# A nanobody against a DUF1080 domain-containing protein

The surface this nanobody covered on its target, a DUF1080 domain-containing protein, centered on a largely hydrophobic strand, flanked by loops with both nonpolar and charged side chains.

Target: MEQQRVFGDFHTILSEGKVWKIGGFPLPDGSFWEYREPDAVVIVRNGILYVRAPLSRQHNQIQILDNAKHMYYSVEEVEVPESGEVTFELQIRARTQGTVPGDLYDGYVSLNLLDFSTGAALDFFASNDKYASVYAVLPFPGVQVPESDKTRFFCIFKEEDTHFKPQEFNTYTITYNRSEDEAVFYVNGQEVRRENNIPIKFNKFTIALGIMTEKDLTPQGSVSVHGQTVIAEYSPVTVTIKE

Starting nanobody: QVQLVESGGGLVQAGGSLRLSCAVSGRTVSRLSVGWFRQAPGKEREFVAGILRGSSKTYVADSAKGRFTISRDNAKNSVYLQMDSLKPEDTALYYCAAIQGFFFNSDVLEEYFDYWGQGTQVTVSS

Predicted starting complex, target first:
């Protein structure tokens, strides 16, 4: 049986969150750090989410890396069937201004498929001239693991420019099969990465869309923002479940 | 395309020091997270130390803490492992390895790494 859902309705981003809400983390003092750039321009037109974010803001204390972020999370999670597959597909146009040439992590547009209960993630990042697929298990706040399993945290990027149309809309597709422990990444219909024997099963996905940097922290503080701008355009996300 | 070549191994007396080098070609070293692994005879290969891409943040395995220091020289496109206060149990074949990702603690698994050198032997005599 095949079922399809569309995560669109981007106009709800600024409302009390029927489909999309601002991403972020609770801080130890009980406040909430929103992934929101103060000078971002957010426009929804013809079903497309447009975000132009001059980067100026990050919070080093809640991250291992120096990250500027402007992110929206799906309010509802996508449940993964015990057998069969789930496929996520959307079109993304990524552009940057004032970023360091060749450095994807100086500013990028992302699709993130996150299981906050386990820390597991499948992502695409894109910039002016390249993209990366990402497979990770991250130490999100609240993730509990047995002492015998502490080695499971990692983040593996694979940078590519194959099949990619720079600064145009490209179609990004991620398929996950829980019973086969397999994830497959496609760009414009072409397989670009396959992960077999995934050790941490995904049970559910939160969809996250947004703009990020990913730089190292220094003893002197953050170096992530330096006047660069990232511009993201997103189609609705089509989710297909095939049991 | 990415190639890693280790050098600087050899025979050293216990309590001595040795510096291993990992020369990287095919990619700017600042775009790679680099780790050193070692394999003693009859044992599994284990993580020793690592340095994250684009930074000076490092991780050192408990067996080497306070004795080994990892560093990167972007001008020479190389990573170094400074080994001080060497012990006979440090005797092993030392490998340089690299990925385009990150590791988040000293319990790093070798299967995360895409690129491997051939290894350089370190022998610590008593």

Residues are numbered sequentially along each chain, without an antibody scheme. All structures and binding effects were computed from a model's assessment of the interface, not measured. Each mutant carried swaps in the nanobody and was compared with the working design, the best one so far.

## The central strand and its neighboring loops

The first mutant combined Arg31Lys, Gln100Gly and Gly101Met. Arg31 had hydrogen-bonded to the backbone of target Gly102, Gln100 had rested against target Phe157 and Glu159, and Gly101 had grazed the strand. The result was a predicted loss, with no reliable placement on the target. Removing the glutamine or crowding the strand with methionine could have been responsible.

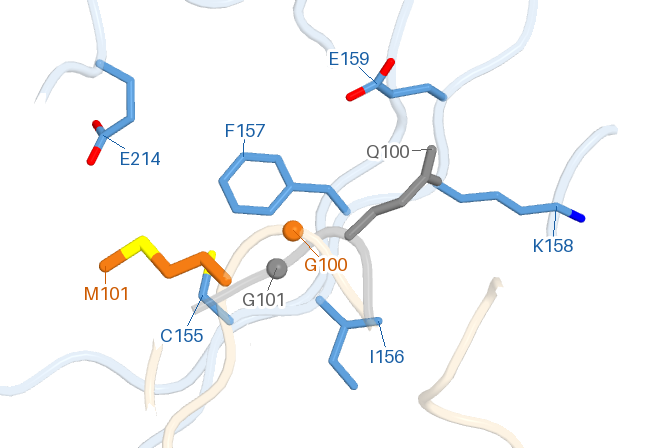
Gln100Gly and Gly101Met near target Cys155 to Glu159, with old side chains gray, new ones orange and target residues blue. In every panel, a dashed line is a polar contact in that particular model; the text counts only contacts that most of the models share.

Next came Phe102Tyr, Phe104Tyr and Asp107Gly. Phe102 had touched target Leu65 and Phe157, Phe104 a hydrophobic patch including Ile64, Leu138 and Phe153, and Asp107 the target's Thr151. Together the swaps were predicted to be harmless but no help, and were dropped. Tyr102 kept a backbone hydrogen bond to target Cys155 and Tyr104 covered much the same patch, suggesting that both sites tolerated another aromatic ring.

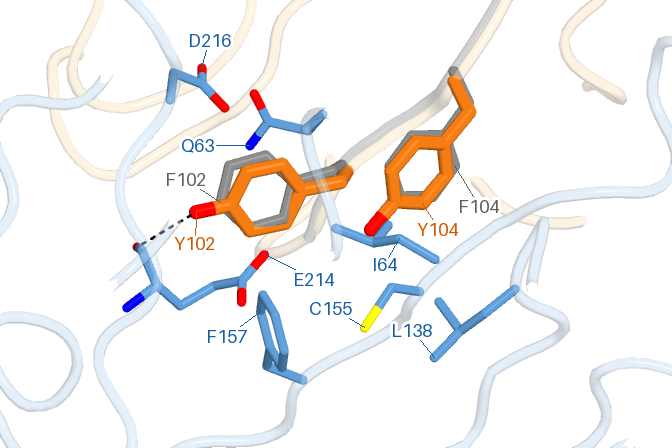
Phe102Tyr and Phe104Tyr among target Ile64, Leu138, Cys155 and Phe157.

Gly54Glu, Phe102Val and Phe104Ile replaced the same two rings, along with a glycine that had brushed target Asp216. This mutant scored below the starting design and could not be positioned with confidence. Smaller branched side chains may have underfilled the aromatic sites, or the glutamate may have been repelled by Asp216.

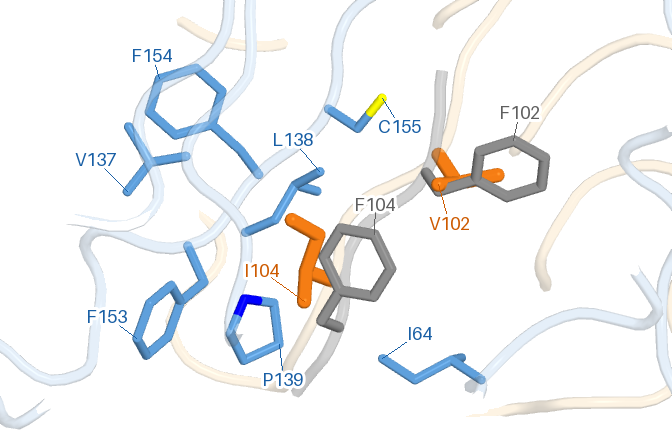
Phe102Val and Phe104Ile, laid onto the earlier pose, near target Ile64, Leu138 and Phe153 to Cys155.

Arg31Tyr, Gly54Arg and Ile99Phe changed the arginine that bonded to target Gly102 and lay near the like-charged Lys130, the glycine beside Asp216, and an isoleucine without lasting contact. The combination was computed to be favorable and became the working design. Tyr31 lay against target Asp103, Arg54 formed a salt bridge with it and reached Glu214 to Asp216, and Phe99 met Ile156. Broader coverage and relief of charge repulsion were plausible reasons, though no swap could be credited alone.

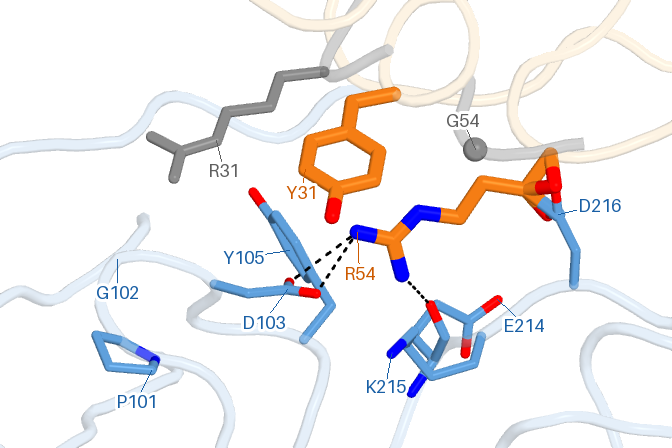
Gly54Arg and Arg31Tyr beside target Asp103, Tyr105 and Glu214 to Asp216.

## Contacts along the strand and around Asp216

The following mutant carried Ser55Leu, Phe102Ile and Asp114Gly. Ser55 had made a backbone hydrogen bond to target Asp216, Phe102 had contacted Cys155, Phe157 and Glu214, and Asp114 had paired with Lys158. It was far less likely to bind, by the model, which found no convincing pose. Losing a ring and a salt bridge together may have cost too much.

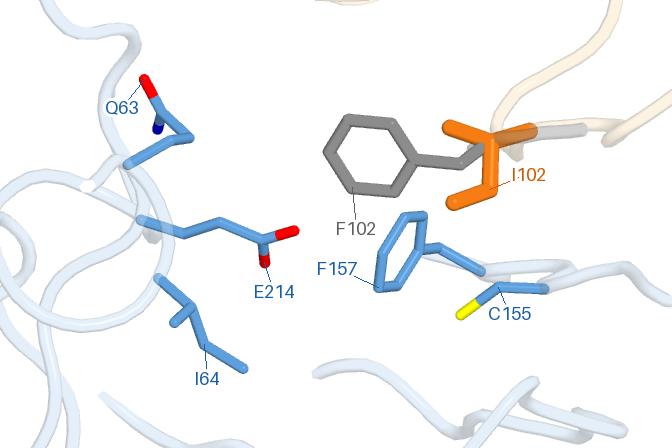
Phe102Ile near target Cys155, Phe157 and Glu214.

Ser55His, Phe104Met and Asn105Trp altered that serine, the ring in the hydrophobic patch, and an asparagine that skimmed target Thr151 and Arg152. A large predicted loss followed, leaving the binding geometry uncertain. Flexible methionine may have filled the patch poorly, or tryptophan may have been too bulky.

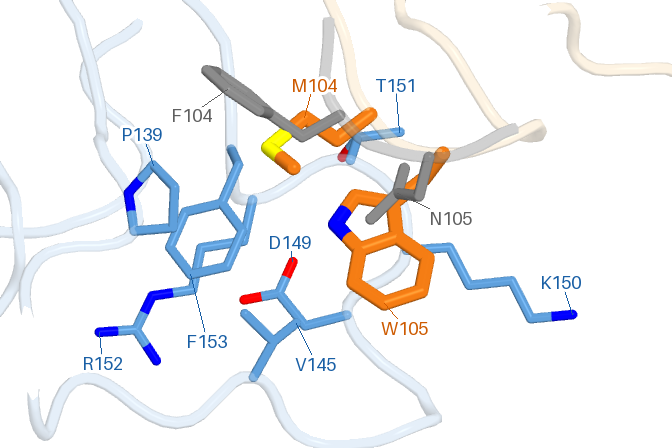
Phe104Met and Asn105Trp near target Pro139 and Thr151 to Phe153.

Ser55Thr came with Phe99Asn and Asp107Arg. Besides the serine's bond to target Asp216, the old residues had contacted Ile156 and Arg152, respectively. The set was predicted to be very harmful and gave no dependable complex. It removed a hydrophobic contact and introduced positive charge near Arg152, either of which might have mattered.

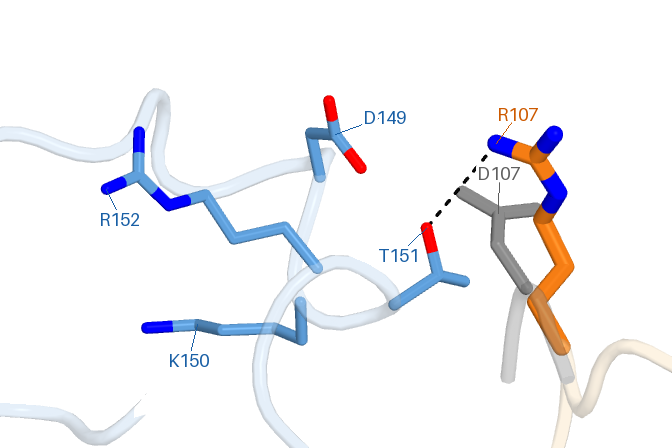
Asp107Arg near target Asp149 to Arg152.

## CDR1, CDR2 and the acidic patches

Leu32Tyr, made alone, changed a CDR1 residue with no persistent target contact. It scored above the working design and was kept. Tyr32 made no steady contact either, and the binder's Arg54 lost its contact with target Lys215. The contacts did not explain the gain, although the ring might have supported the binder's own loops.

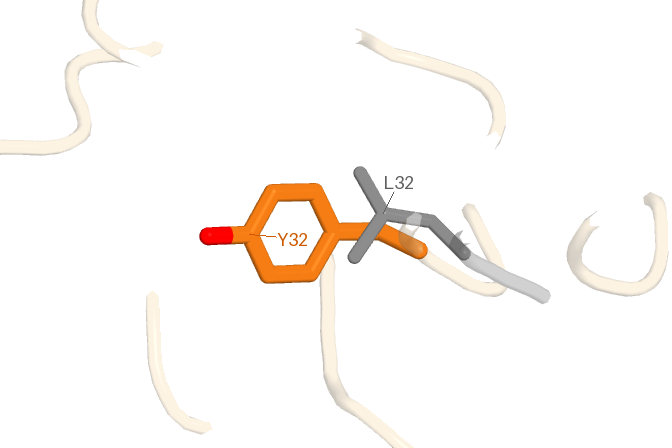
Leu32Tyr, with no target residue close enough to draw.

Arg54Gly removed a side chain that formed a salt bridge with target Asp103 but sat near the positive Lys215. The model rated binding about equally likely, and Arg54 stayed. Glycine only grazed target Asp216, and the binder's Arg53 lost its salt bridge to Glu214. These charge pairs apparently added little net benefit at this stage.

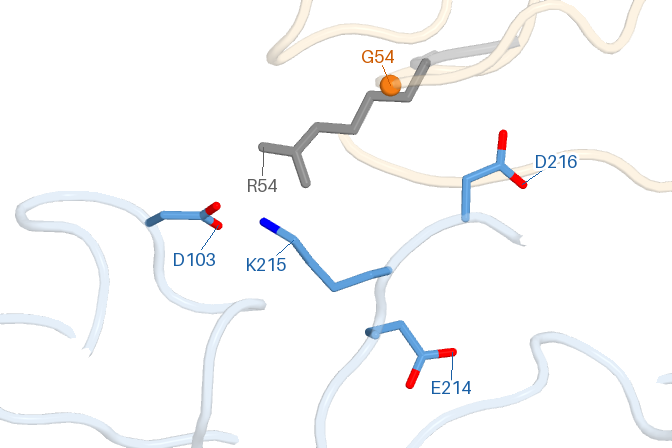
Arg54Gly near target Asp103 and Glu214 to Asp216.

Arg27Trp, Arg53Tyr and Phe102Thr replaced two arginines, paired with target Glu159 and Glu214 respectively, and the ring against Cys155 and Phe157. This was computed to be strongly unfavorable, and no trustworthy pose emerged. The lost charges could have contributed, as could another small branched residue at 102.

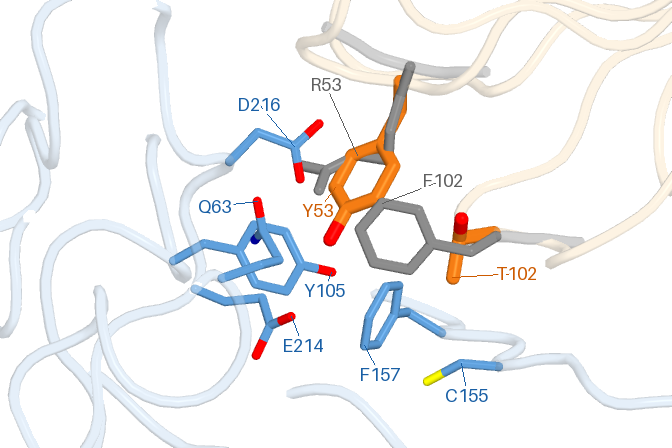
Phe102Thr and Arg53Tyr near target Tyr105, Phe157 and Glu214.

## CDR3 and the edges of the hydrophobic surface

Phe102Tyr was then tried alone, on the ring that contacted target Cys155 and Phe157. It gave a predicted gain and entered the working design. Tyrosine preserved those contacts and the backbone bond while also reaching target Leu65 and Glu214. A ring with a polar tip probably suited this boundary between nonpolar and acidic surface. Its earlier neutral showing had involved two other swaps and a different background.

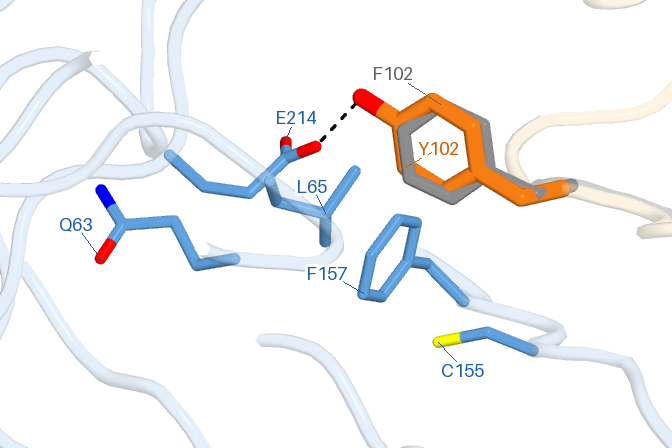
Phe102Tyr among target Leu65, Cys155, Phe157 and Glu214.

Ser55Tyr, Asp107Asn and Val108Pro came next. Ser55 now only brushed target Asp216, Asp107 leaned on Lys150, and Val108 had no regular partner. This mutant was more likely to bind, by the model, and all three swaps were carried forward. Tyr55 lay against target Ile64 and Leu65 and made a backbone hydrogen bond to Asp216, while Asn107 and Pro108 had no stable contacts. The added ring may have helped, or proline may have stiffened CDR3.

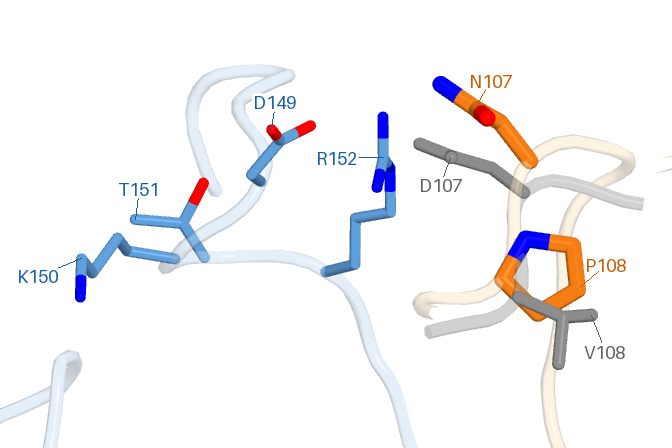
Asp107Asn and Val108Pro near target Asp149 to Arg152.

Leu109Ile rearranged a side chain that had no consistent contact with the target. It scored far below the working design. Ile109 made none either, though the binder's Asn105 now touched target Thr151. The contacts offered no clear explanation, but branching nearer the backbone may have disturbed the loop.

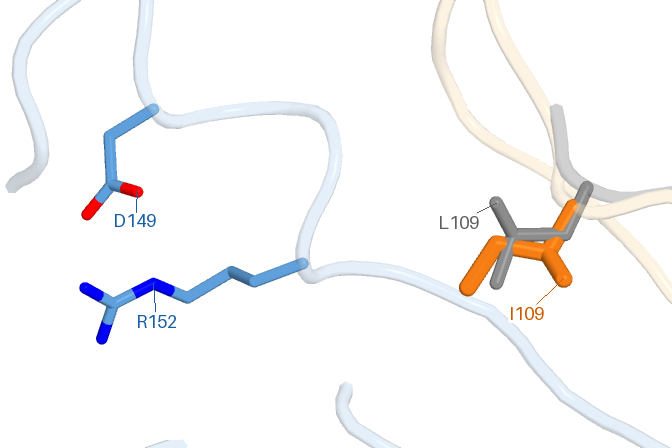
Leu109Ile near target Asp149 and Arg152.

Leu109Phe put a ring in place of the same noncontacting leucine. This too was predicted to be harmful, though less so. Phe109 grazed target Thr151, which the binder's Asn105 again contacted. Both results suggested that leucine's shape mattered within the binder.

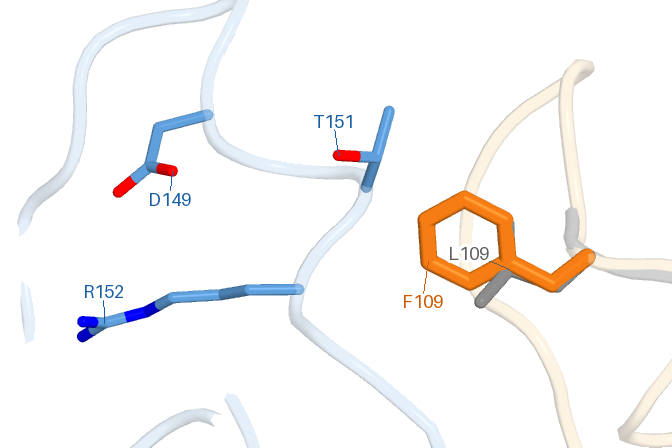
Leu109Phe near target Asp149, Thr151 and Arg152.

## The faces of the strand

Arg53Lys, Arg54Tyr and Tyr102Arg were made together. Arg53 had touched target Phe157 and paired with Glu214, Arg54 had spanned Asp103, Tyr105 and Glu214 to Asp216, and Tyr102 had covered Leu65, Cys155 and Phe157 while hydrogen-bonding to Glu214. The predicted loss was large. Lys53 made only glancing contacts, Tyr54 lay against target Asp103 and Tyr105, and Arg102 formed salt bridges with Glu214 and Asp216. The new charge pairs apparently could not make up for the lost contacts.

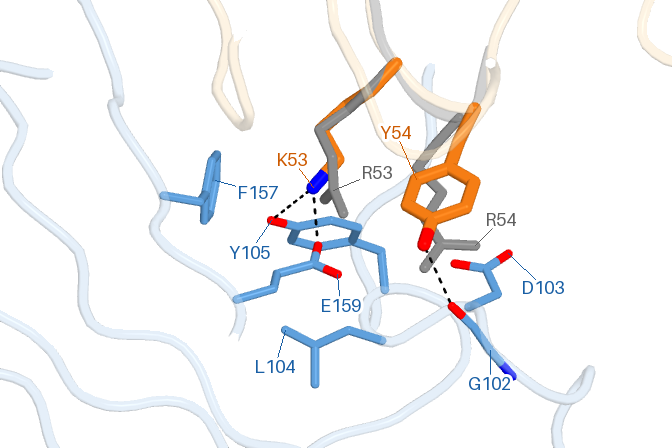
Arg54Tyr and Arg53Lys near target Asp103, Tyr105 and Phe157, with the old binder laid onto the new pose.

Tyr112Lys replaced a ring resting on target Phe154 and Ile156. The mutant was much less likely to bind, by the model. Lysine reached the same two residues, and the binder's Asn105 met target Thr151. A thin, charged side chain probably covered this nonpolar surface less well than a flat ring.

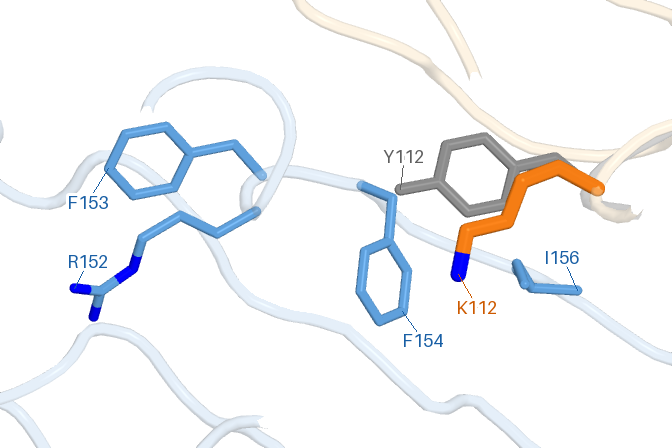
Tyr112Lys beside target Phe154 and Ile156.

## The whole interface

The best design carried Arg31Tyr, Leu32Tyr, Gly54Arg, Ser55Tyr, Ile99Phe, Phe102Tyr, Asp107Asn and Val108Pro. It scored far above the start, with a confidently predicted interface.

Final nanobody: QVQLVESGGGLVQAGGSLRLSCAVSGRTVSYYSVGWFRQAPGKEREFVAGILRRYSKTYVADSAKGRFTISRDNAKNSVYLQMDSLKPEDTALYYCAAFQGYFFNSNPLEEYFDYWGQGTQVTVSS

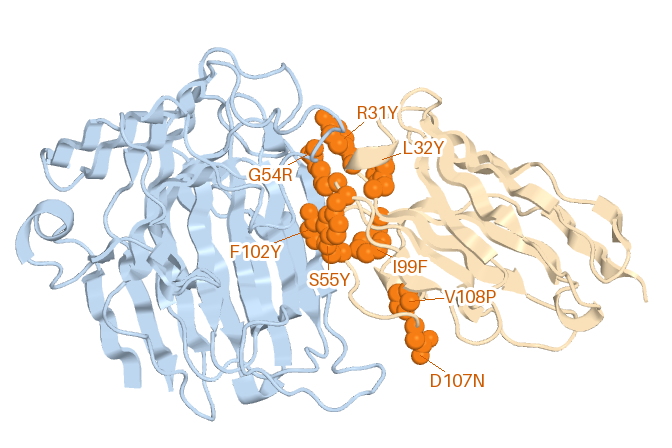
The final complex, with the target pale blue, the binder pale orange and side chains changed from the start as orange spheres.

The predictions favored aromatic cover along the target strand from Phe154 to Phe157 and its neighboring loops. Single swaps supported tyrosine at binder positions 102 and 112, and also Tyr32 and Leu109, which had no steady target contact. Evidence for rings at 31, 55, 99 and 104 came only from combined swaps.

Around this core, binder Gln100 hydrogen-bonded to the strand, while Arg27, Arg53, Arg54 and Asp114 paired with target Glu159, Glu214, Asp103 and Lys158, respectively, although Arg54 had been dispensable when tested alone. The predictions argued against lysine at 112, isoleucine or phenylalanine at 109 and, less directly, nonaromatic side chains at 102 and 104.